Substitutions in a minibinder against flagellar basal-body rod protein FlgC

The target is FlgC from Gammaproteobacteria, possibly a single domain of it: MSFDSIYRIAGSSMNAQTVRLNTVASNLANTDSAAANPADVYQARKPMFAAVYENNSLTRGVGLGGAHVQVLDVVTSGAEPKRRYEPGNPLADGEGYVYYPDINEIEEMTDMMSATRSFETGVEVLNRVKSMQQSLLRLGEV

The starting binder is: SKKEEAEEIVEKLIDDHLDKVKKKMYKANAKLAKKLEEKAGIPKEKVEKEQKKKIDKFLSKIKKALKADPDVQKFIEKYASN

Co-folded model of the target and the binder:
Amino acid sequence: MSFDSIYRIAGSSMNAQTVRLNTVASNLANTDSAAANPADVYQARKPMFAAVYENNSLTRGVGLGGAHVQVLDVVTSGAEPKRRYEPGNPLADGEGYVYYPDINEIEEMTDMMSATRSFETGVEVLNRVKSMQQSLLRLGEV
Amino acid sequence: SKKEEAEEIVEKLIDDHLDKVKKKMYKANAKLAKKLEEKAGIPKEKVEKEQKKKIDKFLSKIKKALKADPDVQKFIEKYASN
Repeated sequence: MSFDSIYRIAGSSMNAQTVRLNTVASNLANTDSAAANPADVYQARKPMFAAVYENNSLTRGVGLGGAHVQVLDVVTSGAEPKRRYEPGNPLADGEGYVYYPDINEIEEMTDMMSATRSFETGVEVLNRVKSMQQSLLRLGEV
Repeated sequence: SKKEEAEEIVEKLIDDHLDKVKKKMYKANAKLAKKLEEKAGIPKEKVEKEQKKKIDKFLSKIKKALKADPDVQKFIEKYASN
């Protein structure tokens, strides 16, 4: 009951970061997922987020407790594939070209780092909630 | 006033706890920023600065929610009435 807003803020943040981590992992795993047809090439994934109030919350309609984050969808980027001349590749088209996803590995690694730190910050806040409650109770003792 | 005194006590208690979180996360962030610079050539100072801003923003949101918490407000009122 106590600190419900903290649990919701930290929990929703951790969930959002988990989705982001899974998305980055999928993109990195598919950096070399080639195809002969550019329409068949793996497209990078991006999560979509929104601020949401809890439906069963007593804060509904009064604005207390703050908004939390919810994942709405995971969408594709629409970026054009990279074309490479690899006539010996079994996936090469009739002209000897192979198509690869347009994924920036450096940006994906940076996003992975960011999501990891944000997730761990949420975990550390949750680990400290009990200690904060005990410290407050101790200050209130007569 | 006793209410202002209680608010200062609560703010210091919250800051002390959140500073421990901040210190731990900054340290972990510095380690990863260094590794990313070594592997990918991205300047660690830029990466570290951007991550610190995100950590600070999140902890600021947590602090605001803590200060508004009903049990925290109940403590302030009890202290001010003594």

All structures and outcomes here come from a prediction model rather than from measurement, and real binding may differ.

Step 1 makes L36N, F58Y, A65I and D71I in the starting binder, and the variant is predicted to bind far worse. It has no reliable placement on the target, so only the old contacts can be read. Binder Phe58 lies against target Ala10, Ser13, Thr121 and Gly122, where an added hydroxyl may not fit, and binder Asp71 makes a hydrogen bond to target Ser2 that isoleucine's side chain cannot. Leu36 and Ala65 only graze the target. No one substitution can be blamed, and the start remains the working design.

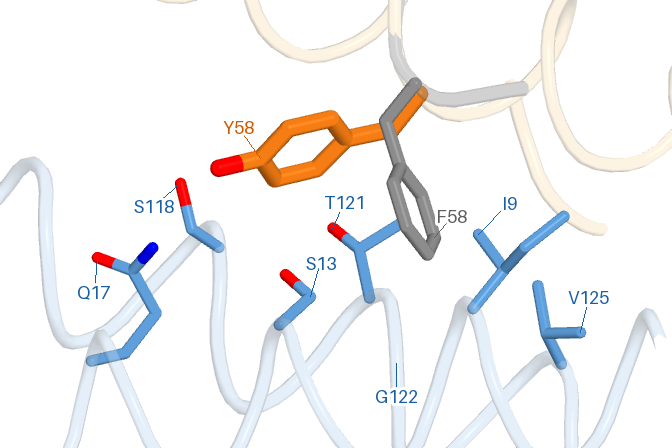
F58Y overlaid on the earlier pose near target Ser13, Thr121 and Gly122, with the old side chain gray, the new one orange and target residues blue. Here and below, any dashes link polar atoms that lie close in one sampled model; the text follows the consensus of the predictions, so the two can differ.

Step 2 tries L66R alone. Predicted binding is far worse, and the model cannot settle on a pose. Leu66, in the binder's second helix, rests on target Phe3, Ile6 and Met132. Arginine probably fails because it puts a charge into this oily patch, so leucine stays.

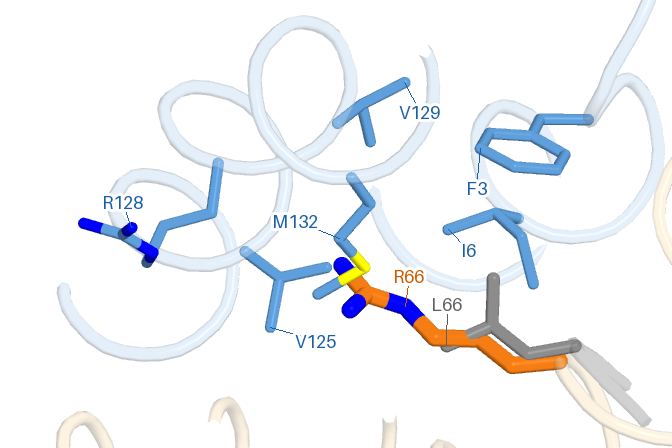
L66R overlaid on the earlier pose beside target Phe3, Ile6 and Met132.

With I9L, A33V, K61T and D69Q, step 3 is also predicted to bind far worse and is dropped. In the working design, binder Ile9 touches target Leu139, binder Lys61 leans on target Ile9, and binder Ala33 brushes target Met113. Asp69, in a binder loop, sits against target Phe3 and hydrogen bonds to its backbone. A longer glutamine might misplace that bond, but without a trustworthy pose the cause stays open.

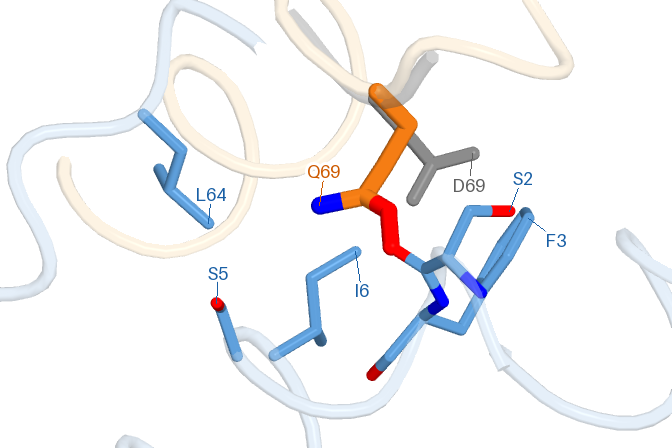
D69Q near target Ser2, Phe3 and Ser5.

Step 4 introduces M25E, which is predicted to bind far better. Met25, in the binder's first helix, lies against target Glu120, Thr121 and Glu124, a polar setting for a greasy side chain. Glutamate still rests on Thr121, but also hydrogen bonds to it and forms a salt bridge with target Arg117. Binder Gln51 gains contact with Arg117 and a hydrogen bond to target Ser118. These gains appear to outweigh the nearby negative charge of Glu124, and the variant becomes the working design.

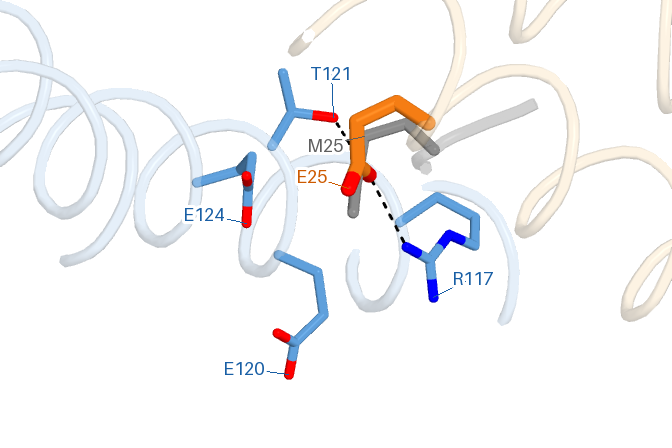
M25E among target Arg117, Glu120, Thr121 and Glu124.

In step 5, K54Q gives far worse predicted binding. Binder Lys54, in the second helix, hydrogen bonds to target Ser114, though it sits near the like charge of target Arg20. Glutamine removes that repulsion but holds no lasting contact, and binder Gln51 loses its bond to Ser118. In this setting the lost bonds seem to matter more, and lysine is retained.

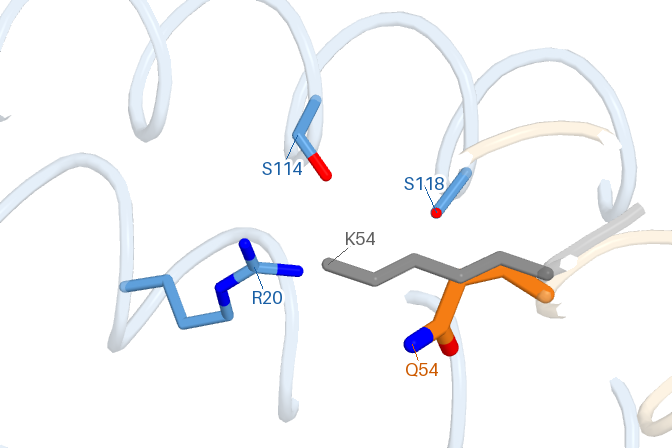
K54Q near target Arg20, Ser114 and Ser118.

Step 6 shortens the binder's acid with E25D and is predicted to bind worse. Aspartate keeps the salt bridge to target Arg117 and the hydrogen bond to Thr121, but no longer nestles against Thr121. Some contacts form nearby, while farther along the helix binder Ile9 and Leu13 leave target Leu139 and binder His17 loses its bond to target Ser135. The shorter reach may pull the helix slightly out of place. Glu25 stays.

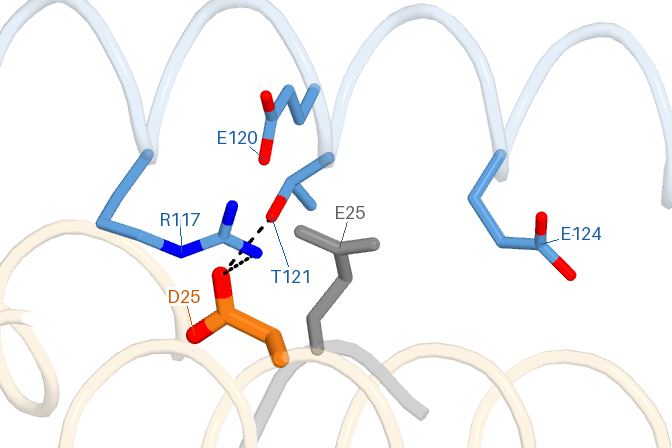
E25D beside target Arg117, Thr121 and Glu124.

Step 7 combines V21Y, K54D, D69W and D71Q, and the prediction is far worse binding. The binder shifts on the target. Tyr21 adds target Val125 to valine's contacts with Glu124 and Arg128, while Asp54 trades Ser114 for the backbone of target Leu64 and Gly65. Trp69 and Gln71 abandon target Phe3 and Ser2 for the region around Leu137, and binder Lys20 and Lys24 lose their packing. The new contacts apparently do not replace the old arrangement, and none of these substitutions is kept.

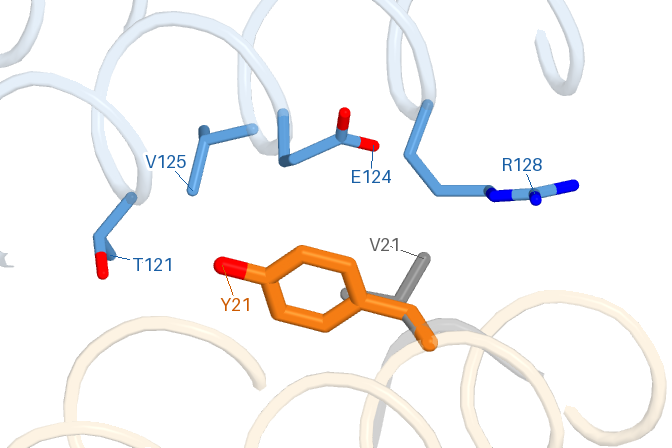
V21Y near target Glu124, Val125 and Arg128, with the old binder overlaid on the new pose.

F75V, in step 8, leaves predicted binding about the same. Phe75, in the binder's third helix, covers target Leu136, Leu139 and Gly140. Valine still reaches both leucines, and binder Lys78 takes up Gly140, though binder Leu13 slips off Leu139. A smaller hydrophobic side chain seems sufficient here, but with no gain the working design keeps Phe75.

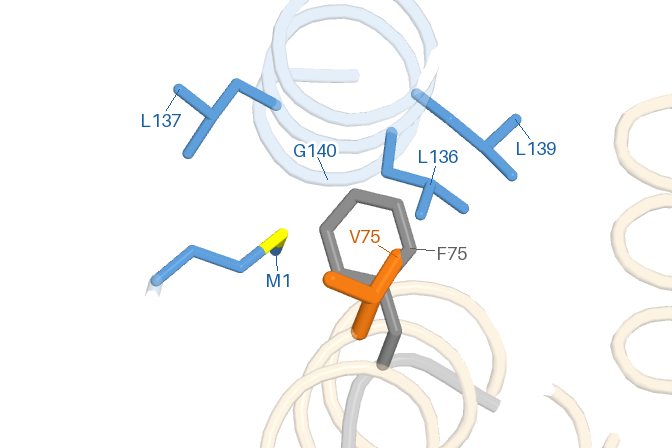
F75V beside target Leu136, Leu139 and Gly140.

Step 9 lengthens an amide with N29Q, and the binder is predicted to bind far worse. Asn29, in the first helix, only skims target Met113 and Arg117, whereas glutamine presses on Arg117. Elsewhere, despite small gains, binder Leu13 loses target Leu139, His17 loses its bond to target Ser135, and Val47 loses target Met113. The extra length may disturb how the helices sit, although the contacts do not fully explain so large a drop. Asn29 is kept.

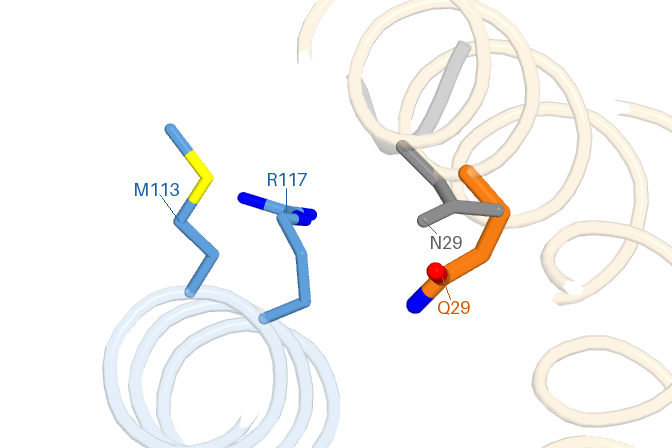
N29Q near target Met113 and Arg117.

Step 10 brings V21R, I42Y, V47L and Q51Y together. The variant is predicted to bind far worse, has no dependable pose and is set aside. Each new side chain is larger than one already touching the target: binder Val21 on Glu124 and Arg128, Ile42 on Ile106, Val47 on Met113, and Gln51 bonded to Ser114 and Ser118. Crowding is plausible but cannot be traced to one position.

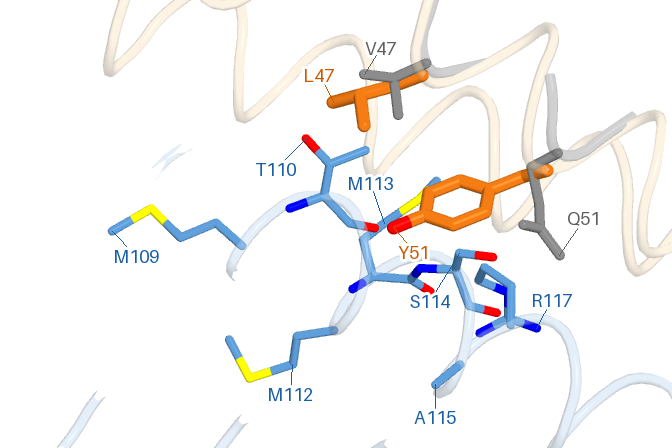
Q51Y and V47L overlaid on the earlier pose near target Met113, Ser114 and Arg117.

For V21E alone, in step 11, predicted binding is again far worse, with no credible placement. Binder Val21 lies between target Glu124 and Arg128. Glutamate could in principle pair with the arginine, but it would also approach the acid. Since the arginine and tyrosine variants also fare badly, albeit alongside other substitutions, the site may prefer a compact nonpolar residue. Valine stays.

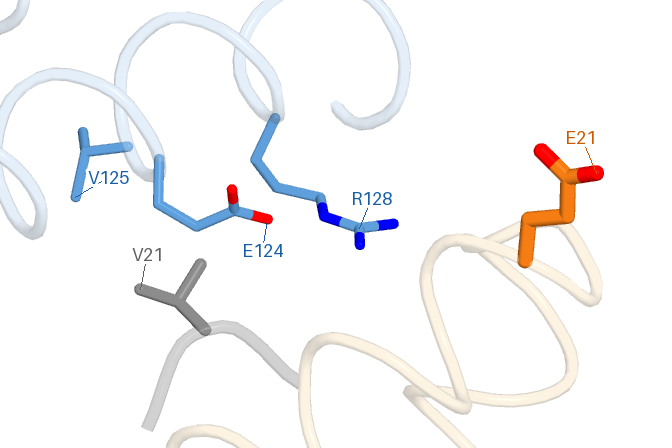
V21E overlaid on the earlier pose near target Glu124, Val125 and Arg128.

Step 12 tests Q51L, which is expected to bind far worse. Binder Gln51 lies along target Met113, Ser114 and Arg117 and hydrogen bonds to Ser114 and Ser118. Leucine keeps some of the packing but cannot bond to the serines, and a new bond from binder Asn29 to Arg117 does not compensate. The amide appears to be what this site needs, and it is retained.

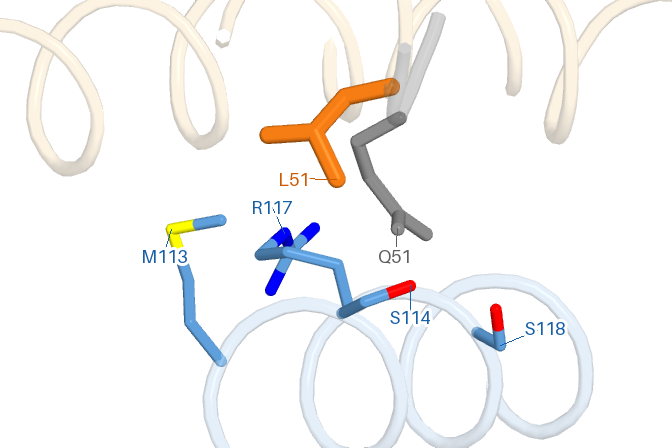
Q51L among target Met113, Ser114, Arg117 and Ser118.

Step 13 makes I42A, L59Y, K61I and F75Y. Far worse binding is predicted, and the pose is uncertain. Alanine trims the binder loop's contact with target Ile106, and Tyr59 adds bulk where leucine just reaches target Thr121 and Val125. Ile61 cannot make lysine's hydrogen bond to the backbone of target Ala67, while Tyr75 brings a hydroxyl toward the target's leucines. Any of these could contribute, and all are discarded.

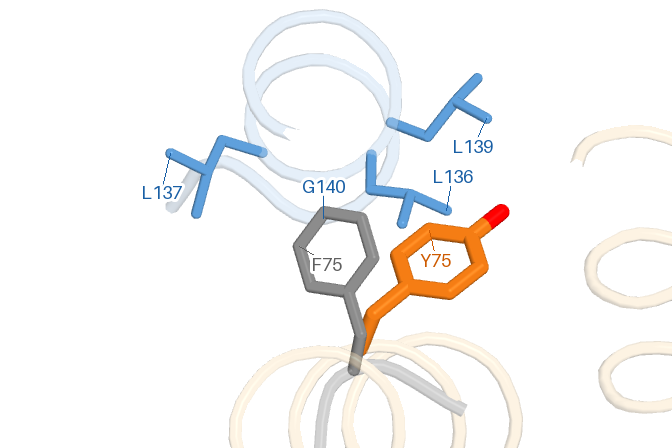
F75Y near target Leu136, Leu139 and Gly140.

E25H, A28Q, I42N and F75L make up step 14, which is predicted to bind far worse. Binder His25 keeps a hydrogen bond to target Thr121 but gives up the salt bridge to Arg117, which binder Gln28 now meets with a neutral hydrogen bond. Asn42 swaps packing on target Ile106 for a bond to Thr110, and Leu75 holds the target's leucines but not Gly140. Binder Leu13, His17 and Val21 also lose contacts. The missing salt bridge is a likely contributor, though it is not isolated, and the working design is unchanged.

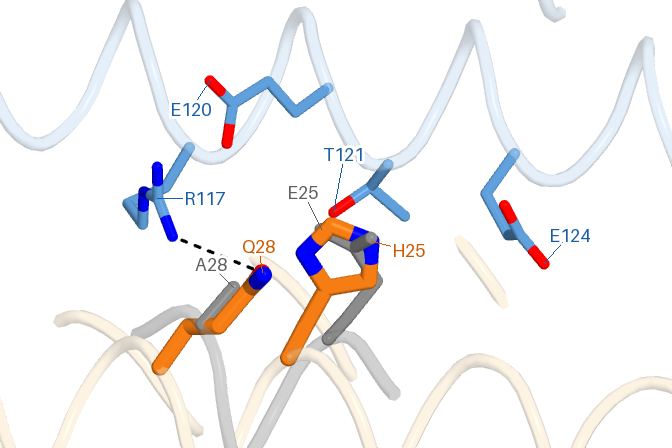
E25H and A28Q near target Arg117, Glu120 and Thr121.

Step 15 applies A6G, L32D, K54Q and S81A, and the result is predicted to bind better. Binder Leu32, in the first helix, lies on target Met113 and Arg117. Aspartate keeps the Met113 contact and adds a salt bridge to Arg117, while binder Asn29 settles against Arg117 and Ala40 against target Met109. Binder positions 6 and 81 have no lasting target contact before or after. Gln54 again gives up the Ser114 bond and the repulsion from Arg20, so a substitution that is harmful alone is tolerated in this company. Asp32 offers the most direct explanation, but no variant tests it separately. All four substitutions enter the working design.

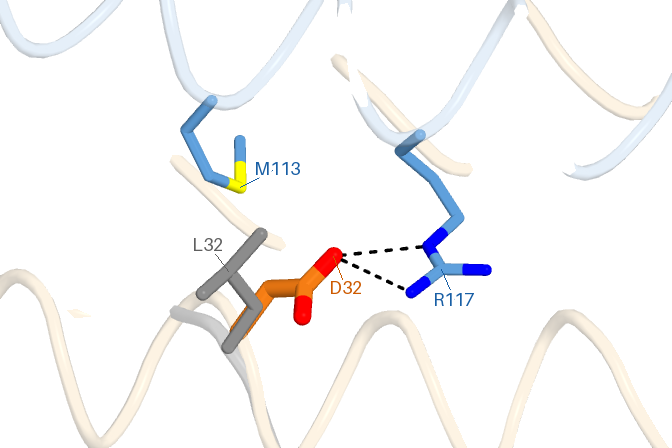
L32D beside target Met113 and Arg117.

Step 16 makes L18W, K20N, F58H and L66I, for far worse predicted binding. Binder Trp18 reaches target Val125 and Met132 where leucine has no stable contact, and Asn20 stays on target Arg128 without lysine's like charge. However, His58 only grazes the surface that phenylalanine fills, and Ile66 loses target Phe3. Binder Asp69 and Asp71 also lose their hydrogen bonds to Phe3 and Ser2. A looser hold on the start of the target chain probably outweighs the gains, and the variant is dropped.

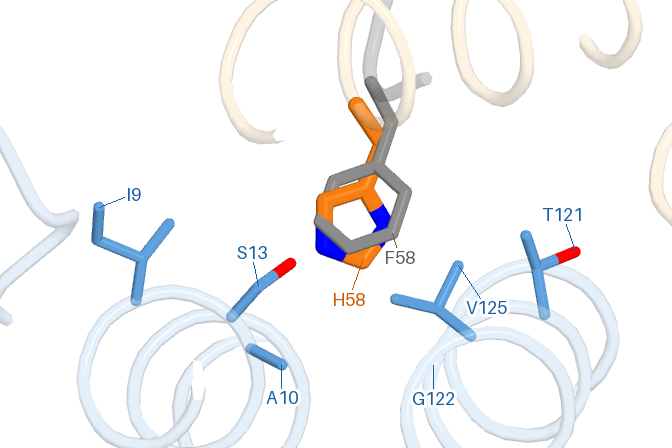
F58H near target Ala10, Ser13, Thr121 and Gly122.

The best design overall is the one from step 15, carrying A6G, M25E, L32D, K54Q and S81A. It has a confidently modelled interface and is predicted to bind far better than the start.

Its sequence is: SKKEEGEEIVEKLIDDHLDKVKKKEYKANAKDAKKLEEKAGIPKEKVEKEQKKQIDKFLSKIKKALKADPDVQKFIEKYAAN

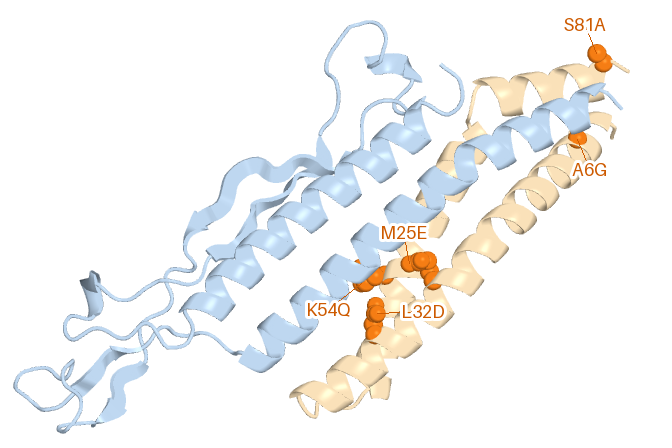
The whole final complex, with the target pale blue, the binder pale orange and side chains that differ from the start as orange spheres.

Against FlgC, the predictions favor acidic side chains facing target Arg117. The clearest case is glutamate at binder position 25, which is long enough also to rest on Thr121, with aspartate at 32 as a probable partner. They favor glutamine at 51 for bonding to target Ser114 and Ser118, a short asparagine at 29 and a compact valine at 21. The nonpolar surfaces appear to need Leu66 on target Phe3, Ile6 and Met132, Phe58 around target Ala10 and Gly122, and a hydrophobic residue of flexible size at 75 over target Leu136 and Leu139. Binder Asp69 and Asp71 seem worth keeping for their bonds to the target's N-terminal end, though they, like Phe58, are changed only in groups. The predictions disfavor charge at 21 or 66, a nonpolar residue at 51, and removing Lys54 on its own.